# Maturing a Nanobody Against an Anti-Sigma Factor Antagonist, One Replacement at a Time

The target is an anti-sigma factor antagonist from Chloroflexota, and the chain used here may be only one domain of it. Proteins of this family help control bacterial transcription by binding the anti-sigma factors that hold sigma factors back.

Target sequence: MNVLLETLPEQIYRIAPQGRLDAVTVPALEAVIDEQLAARHFRLIIDLSEVAYISSSGLRALLRARRQAQVGGGDVALCAMNARVTEVFEMIGFNNLFRIFGTSAAAAAALAKIVPASH

The binder is a nanobody, a single antibody domain that grips mainly through three loops, CDR1, CDR2 and CDR3. Residues are numbered sequentially along each chain.

Starting nanobody: QVQLVESGGGLVQAGGSLRLSCAASGSTSSILVMGWYRQAPGKERELVAAIILEIDIIYYADSVKGRFTISRDNAKNTVYLQMNSLKPEDTAVYYCAALLEESYTTYWGQGTQVTVSS

Backbone model:
């Protein structure tokens, strides 16, 4: 699985996996997320524009990333979900759990408003 | 192909309890999510509780947290909704749904009426 990492202004980081998020591919996404968290980067965008399918493993990985970013005083924002993934999120209530945006720019603007937890 | 059969609905007084069951048959090994949804007259269908089966992650709507419990029995391919401390506003038709892996195809049960009298 290819996972793109981009540094944005104001210490916001965009992580863009490409392809399916399933038990085979999710470890590559988790490795990038874990590197960011270890570097104390807690304002993360998961850009789903190139993701057509998310399995239970993918859903767990997103929840874990959100929890860990929030413990560090930040958050995980999701963006650019397709209609099929959006329907899954609505069926399981994740649309009420995650901050979800149409674009990376909107997600970044929202994360920029979060004051990181004190060092 | 998945078929869902709900049971356990009925009439109950406020403060009472009901247990709903949803038995799944067919290609049940491909089910990603099972959940309970409800629709009151003149209202949109709303999520009540859902479970992601393979990882046992559960979501509850805020309106039912602490009162309702979703659970499952894998041996019977059955999902339950234990509804305690029922209120008149819980009155609705309750539907079970299953969402499949891969296709994300969603199957719905026929619905079961729950009526909570004041």

No binding was ever measured: the structures and every effect on affinity described here were computed by a model.

The site on the target was mostly helical. Its greasy part included L59, L63, V88, M91, I92 and F94. Around it lay polar and charged residues: S56, R60, R84, E87 and N96 on helices, and R20 and Y53 in loops. In the starting model, CDR1 and CDR2 covered S56, R60 and I92, while CDR3 reached R20, Y53, R84 and V88. Each design below was compared with the baseline, meaning the best design up to that point.

## E102L

With E102L in place, the target was predicted to be bound far worse than by the baseline, which therefore stayed unchanged. E102, in the binder's CDR3, had formed a salt bridge with the target's R20 and backbone hydrogen bonds to its Y53 and R84. L102 only grazed R20 and Y53. Leucine carries no charge to pair with an arginine, but the backbone bonds vanished too, so the contacts cannot say which loss mattered more.

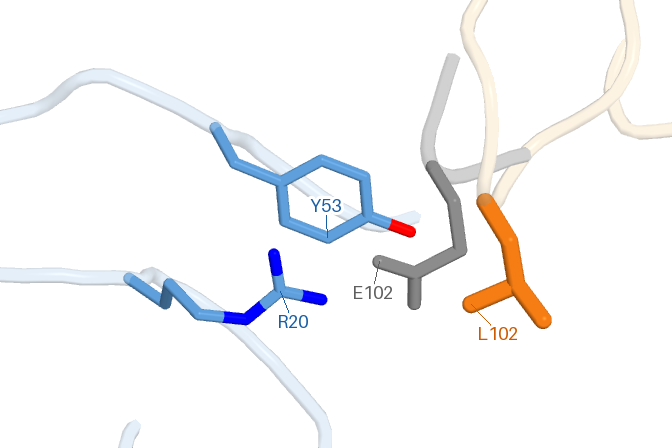
E102L in the binder's CDR3, with the old side chain in gray, the new one in orange and the target's R20 and Y53 in blue. In every panel, a dashed line is a polar contact in that particular model; the text goes by what most predictions agree on, which may be fewer bonds.

## V33I

The V33I design was predicted to be a stronger binder than the baseline, and it became the new baseline. Position 33 is in CDR1, where V33 had rested against the target's I92. I33 kept that contact, and the binder's A50 now touched I92 as well, although L47 let go of it. Isoleucine is slightly larger than valine and just as greasy, so a likely reason is fuller cover of this hydrophobic spot.

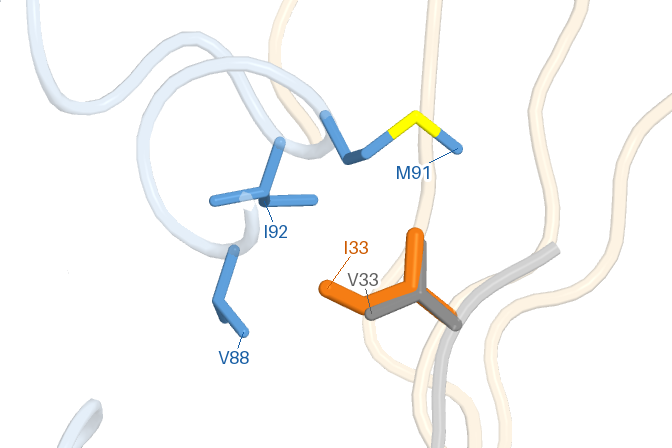
V33I in the binder's CDR1, near the target's V88, M91 and I92.

## I57H and E102R

For complex formation, the modelled consequence of combining I57H with E102R was a loss, and neither replacement was kept. In CDR2, I57 had lain against the target's R60 and L63; H57 touched L63 and F94 instead. In CDR3, R102 gave up the salt bridge with the target's R20 and merely brushed Y53. Arginine facing arginine puts like charges near each other, which may have hurt, but the pair was tested together and the blame cannot be divided.

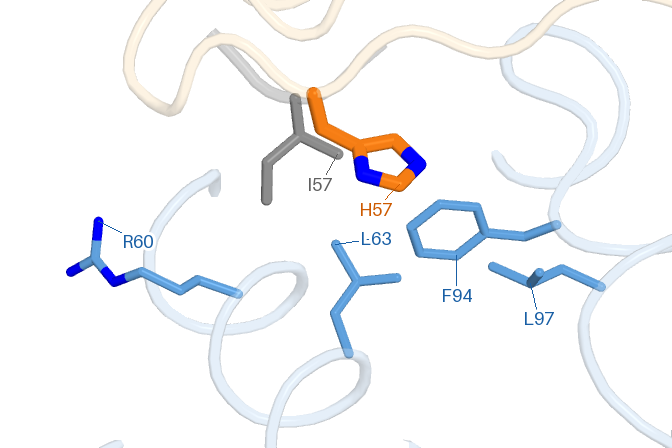
I57H in the binder's CDR2, near the target's R60, L63, F94 and L97.

## Y104V

In silico, the Y104V design's affinity declined sharply relative to the baseline, so Y104 remained. This CDR3 tyrosine had nestled among the target's Y53, R84 and V88, and its side chain had hydrogen-bonded to the backbone of I54. V104 touched only R84. Valine is smaller, with neither an aromatic ring nor a hydroxyl, and the loss of both reach and hydrogen bond probably explains the drop.

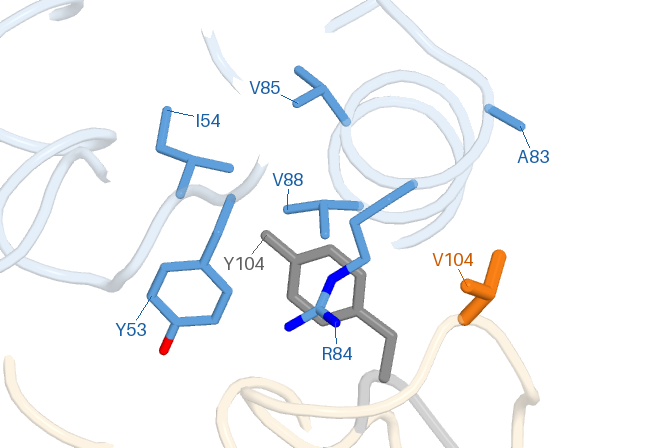
Y104V in the binder's CDR3, surrounded by the target's Y53, I54, A83, R84, V85 and V88.

## I33Y and I57M

What I33Y and I57M together did to binding, according to the model, was weaken it greatly, and the baseline held. On paper Y33 looked well placed: it touched the target's M91 and I92 and gained a side-chain hydrogen bond to the backbone of M91. M57 traded the target's R60 for F94. Meanwhile the binder's I52 lost S56 and L59, and A50 lost I92. Tyrosine's greater bulk may have disturbed these neighbors, though the pairing leaves that open.

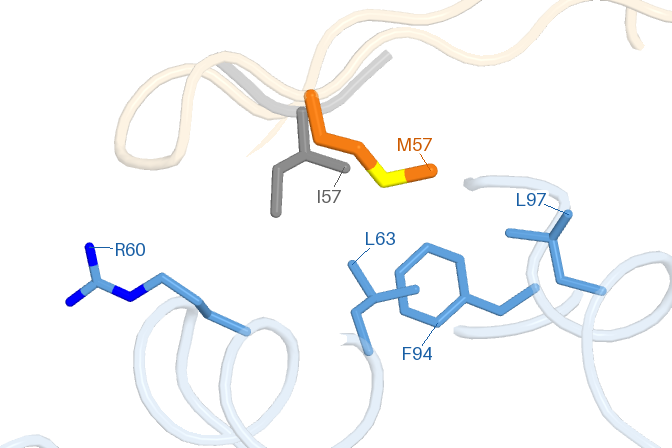
I57M in the binder's CDR2, near the target's R60, L63, F94 and L97.

## L32I

The L32I design's predicted affinity for the target decreased greatly, and L32 was retained. In CDR1, L32 had rested against the target's S56, whereas I32 made only slight contact with S55 and S56. Farther off, the binder's E102 lost its salt bridge with R20 and its backbone bond to Y53, and S103 lost its backbone bond to R84. The two side chains are equally greasy and differ only in where they branch, so shape is the likelier culprit.

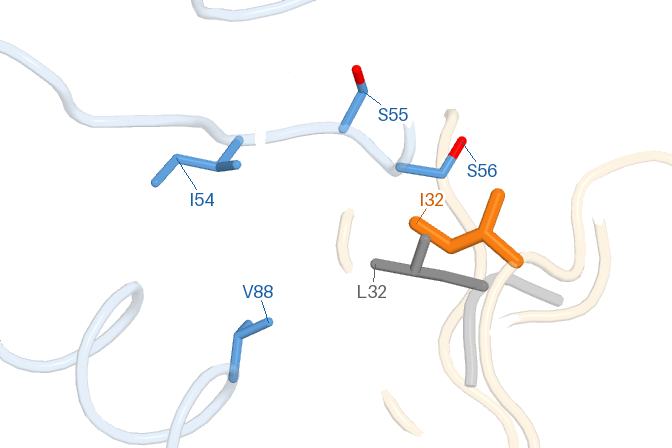
L32I in the binder's CDR1, near the target's I54, S55, S56 and V88.

## E54Y

Following E54Y, the target was expected to be bound far worse than by the baseline, so the glutamate stayed. E54, in CDR2, had hydrogen-bonded to the target's S56. Y54 settled against nothing on the target, even though the binder's L47 and I57 picked up greasy contacts with I92 and F94. The lost hydrogen bond is a plausible reason: the larger aromatic side chain found no substitute for it.

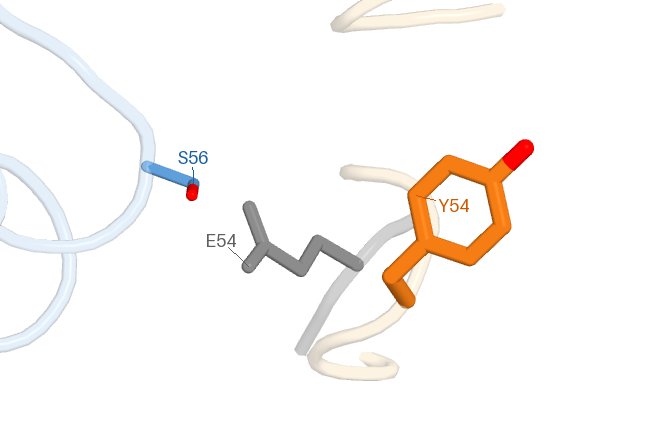
E54Y in the binder's CDR2, near the target's S56.

## Y59V and Y104W

The design carrying Y59V and Y104W was predicted to be a far weaker binder than the baseline, which was left as it was. Y59, in CDR2, had touched the target's I92, G93, N96 and L97 and hydrogen-bonded to N96; V59 kept only G93. In CDR3, W104 covered more of the target than Y104 had, adding I54 and V85, but lost the hydrogen bond to the backbone of I54. Tryptophan is aromatic but lacks tyrosine's hydroxyl, a possible cost that this paired test could not isolate.

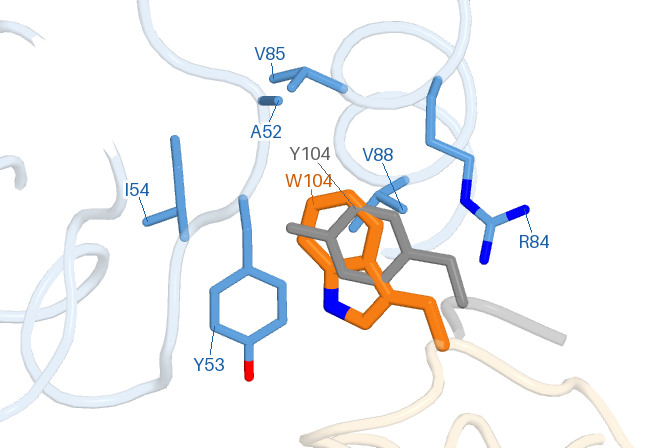
Y104W in the binder's CDR3, among the target's A52, Y53, I54, R84, V85 and V88.

## L99M and E101Q

For complex formation, the predicted consequence of L99M with E101Q was a gain, and both replacements entered the baseline. Both positions are in CDR3. L99 had lain against the target's V88 and M91; M99 held these and added E87. Residue 101 made only slight contact with Y53 before and after, though E101Q also removed a negative charge. Methionine's long, flexible side chain may account for the extra reach, but the gain belongs to the pair.

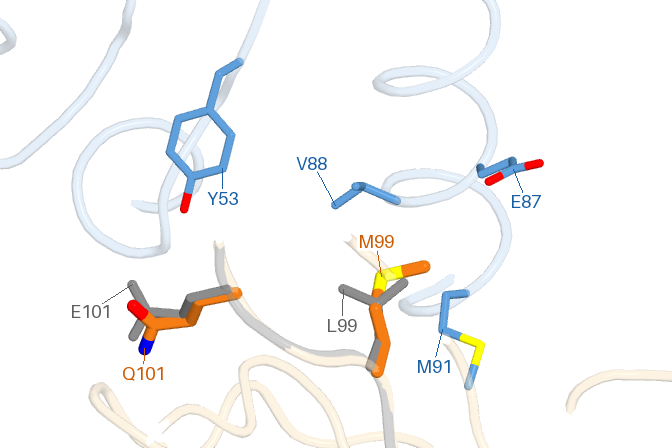
L99M and E101Q in the binder's CDR3, near the target's Y53, E87, V88 and M91.

## Y59E

In silico, the Y59E design's affinity was on par with the baseline, and Y59 was kept. The tyrosine had touched the target's I92, G93 and N96 and hydrogen-bonded to N96. E59 gave up that bond and lay against I92 and F94. The contact with I92 survived the change, which may be why this edge of CDR2 tolerated a smaller, charged side chain.

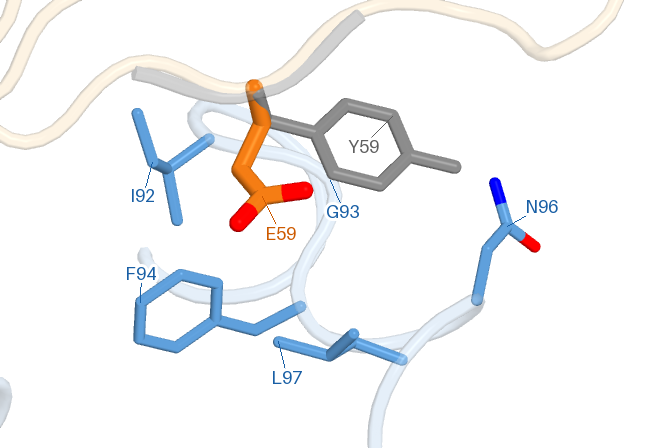
Y59E in the binder's CDR2, near the target's I92, G93, F94, N96 and L97.

## I58T

What I58T did to binding, as modelled, was leave it about as it was, and the baseline did not change. Though it sits in CDR2, I58 had no lasting contact with the target, and neither did T58. The only difference nearby was that the binder's I57 lost its touch on F94. With nothing at stake at position 58 itself, swapping a greasy side chain for a more polar one would be expected to matter little.

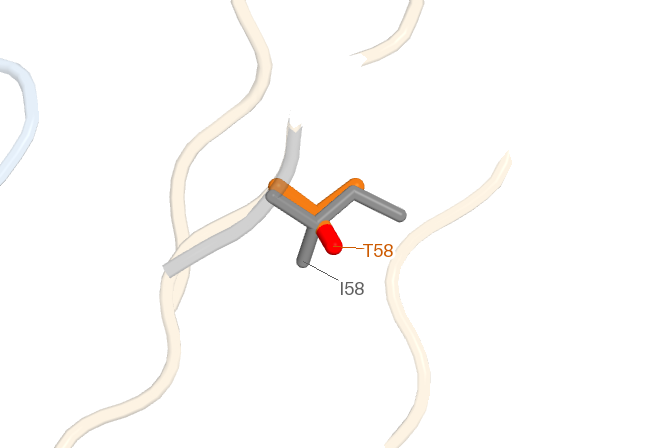
I58T in the binder's CDR2, where no target residue is close enough to be drawn.

## E102I

The E102I design's affinity for the target was predicted to be maintained, and E102 stayed in the baseline. I102 lost the salt bridge with the target's R20 but preserved the backbone hydrogen bonds to Y53 and R84 and the contact with Y53. E102L had lost those backbone bonds as well as the salt bridge. The comparison suggests that the backbone bonds may matter more than the charge, although the two designs were built on different baselines.

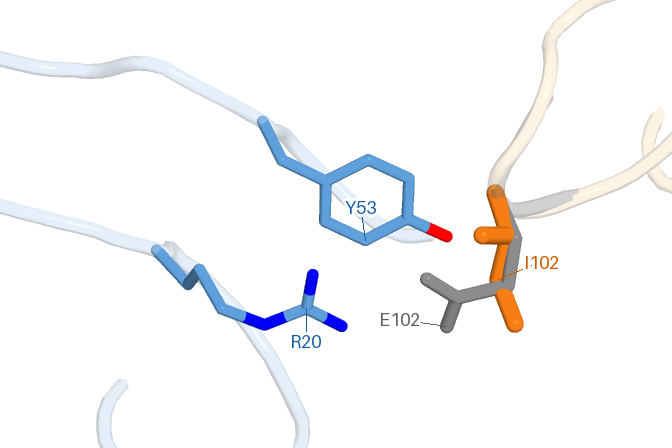
E102I in the binder's CDR3, near the target's R20 and Y53.

## S103T

With S103T, the target was expected to be bound about as well as by the baseline, so S103 was retained. The backbone of S103, in CDR3, had hydrogen-bonded to the target's R84, while T103 made only slight contact there. Threonine is just one methyl group larger and still polar. The steady prediction suggests that this one bond contributed little.

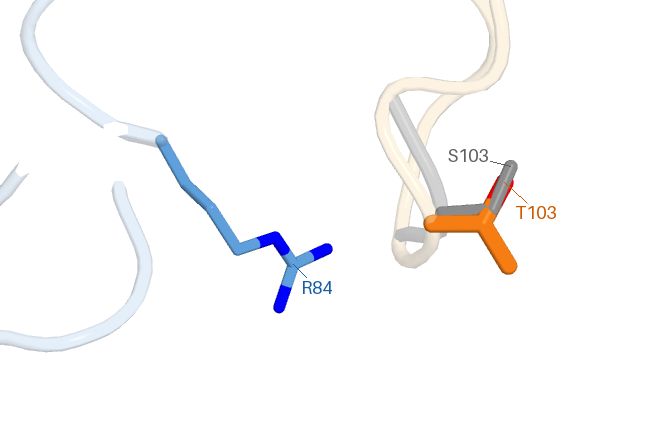
S103T in the binder's CDR3, near the target's R84.

## E54P and I57L

The design with E54P and I57L was predicted to be a weaker binder than the baseline, and neither replacement was carried forward. P54 could not keep the hydrogen bond to the target's S56, as its side chain has no polar group. L57 stayed on L63 but lost R60 and F94, and the binder's Y59 lost N96. Both CDR2 changes cost contacts, so their shares cannot be separated.

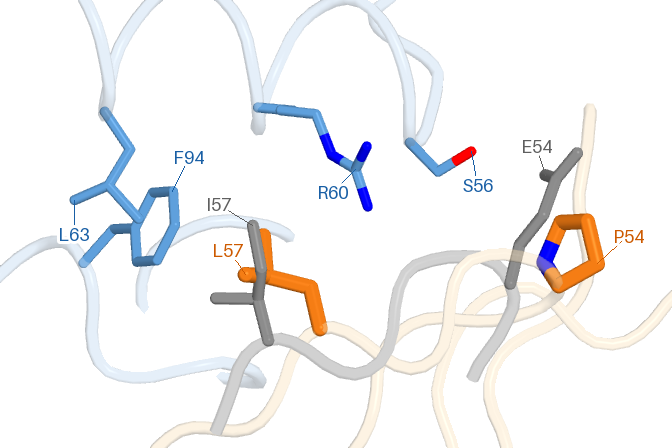
E54P and I57L in the binder's CDR2, near the target's S56, R60, L63 and F94.

## E54D and A98G

For complex formation, E54D with A98G had no predicted consequence either way, and the baseline stood. D54 kept the hydrogen bond to the target's S56, in line with its being a shorter side chain of the same charge. In CDR3, A98 had made only slight contact with M91, and G98 made none. Little changed at either position, which fits the result.

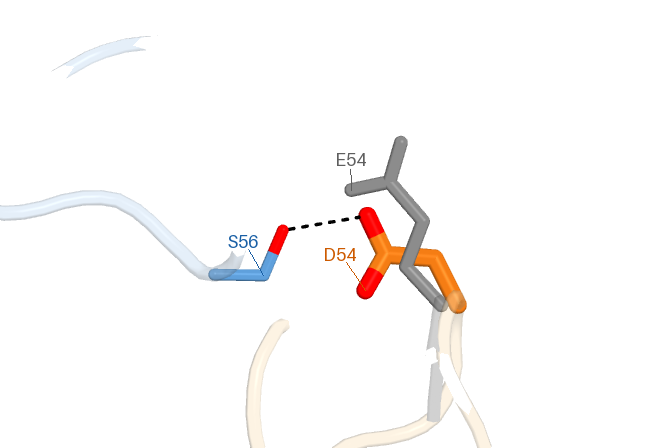
E54D in the binder's CDR2, near the target's S56.

## I33L and T106Y

In silico, the affinity of the design with I33L and T106Y declined sharply relative to the baseline, which was kept. In CDR1, L33 touched the same target residues as I33, M91 and I92. In CDR3, T106 had rested against M91, but the much bulkier Y106 only skimmed E87, while the binder's W108 took up M91. The lost T106 contact may have contributed, but the contacts do not fully explain so large a drop.

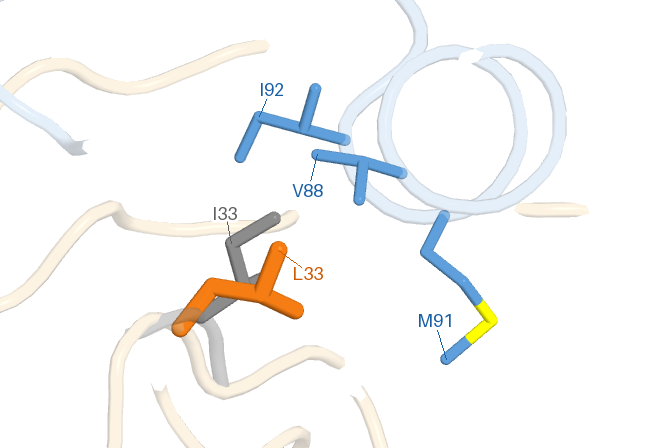
I33L in the binder's CDR1, near the target's V88, M91 and I92.

## The best design

The best design carried V33I, L99M and E101Q, and was predicted to bind far better than the starting nanobody.

Final nanobody: QVQLVESGGGLVQAGGSLRLSCAASGSTSSILIMGWYRQAPGKERELVAAIILEIDIIYYADSVKGRFTISRDNAKNTVYLQMNSLKPEDTAVYYCAAMLQESYTTYWGQGTQVTVSS

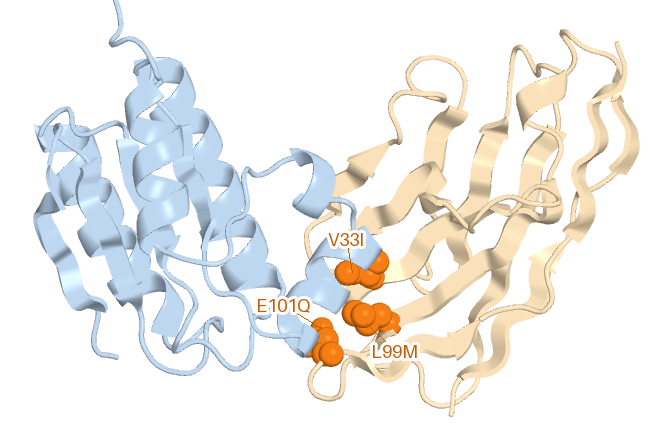
The whole final complex, with the target in pale blue, the binder in pale orange and the side chains that differ from the start as orange spheres.

## What this target wants from a binder

The predictions favor greasy side chains of a particular shape facing the target's hydrophobic patch. At position 33, isoleucine beat valine, while tyrosine and leucine lost only in paired tests. At 32, leucine was clearly preferred to isoleucine. At 57, histidine, methionine and leucine all appeared in losing designs, but never alone, so keeping isoleucine is merely the cautious choice.

In CDR3, position 104 favors tyrosine, which combines an aromatic ring with a hydrogen bond to the backbone of the target's I54. Valine failed there alone, and tryptophan only alongside Y59V. Methionine at 99 and glutamine at 101 are favored as a pair.

Position 54 favors an acidic side chain that can hydrogen-bond to the target's S56: aspartate held up alongside A98G, tyrosine failed, and proline failed in a pair. At 102, glutamate or isoleucine served, leucine did not, and arginine near the target's R20 looks unwise, though it was never tested alone.

Positions 58 and 103 tolerated the single replacements tried, and 59 accepted glutamate. What the predictions advise against is giving up the hydrogen bonds made by E54 and Y104, or assuming that equally greasy side chains are interchangeable.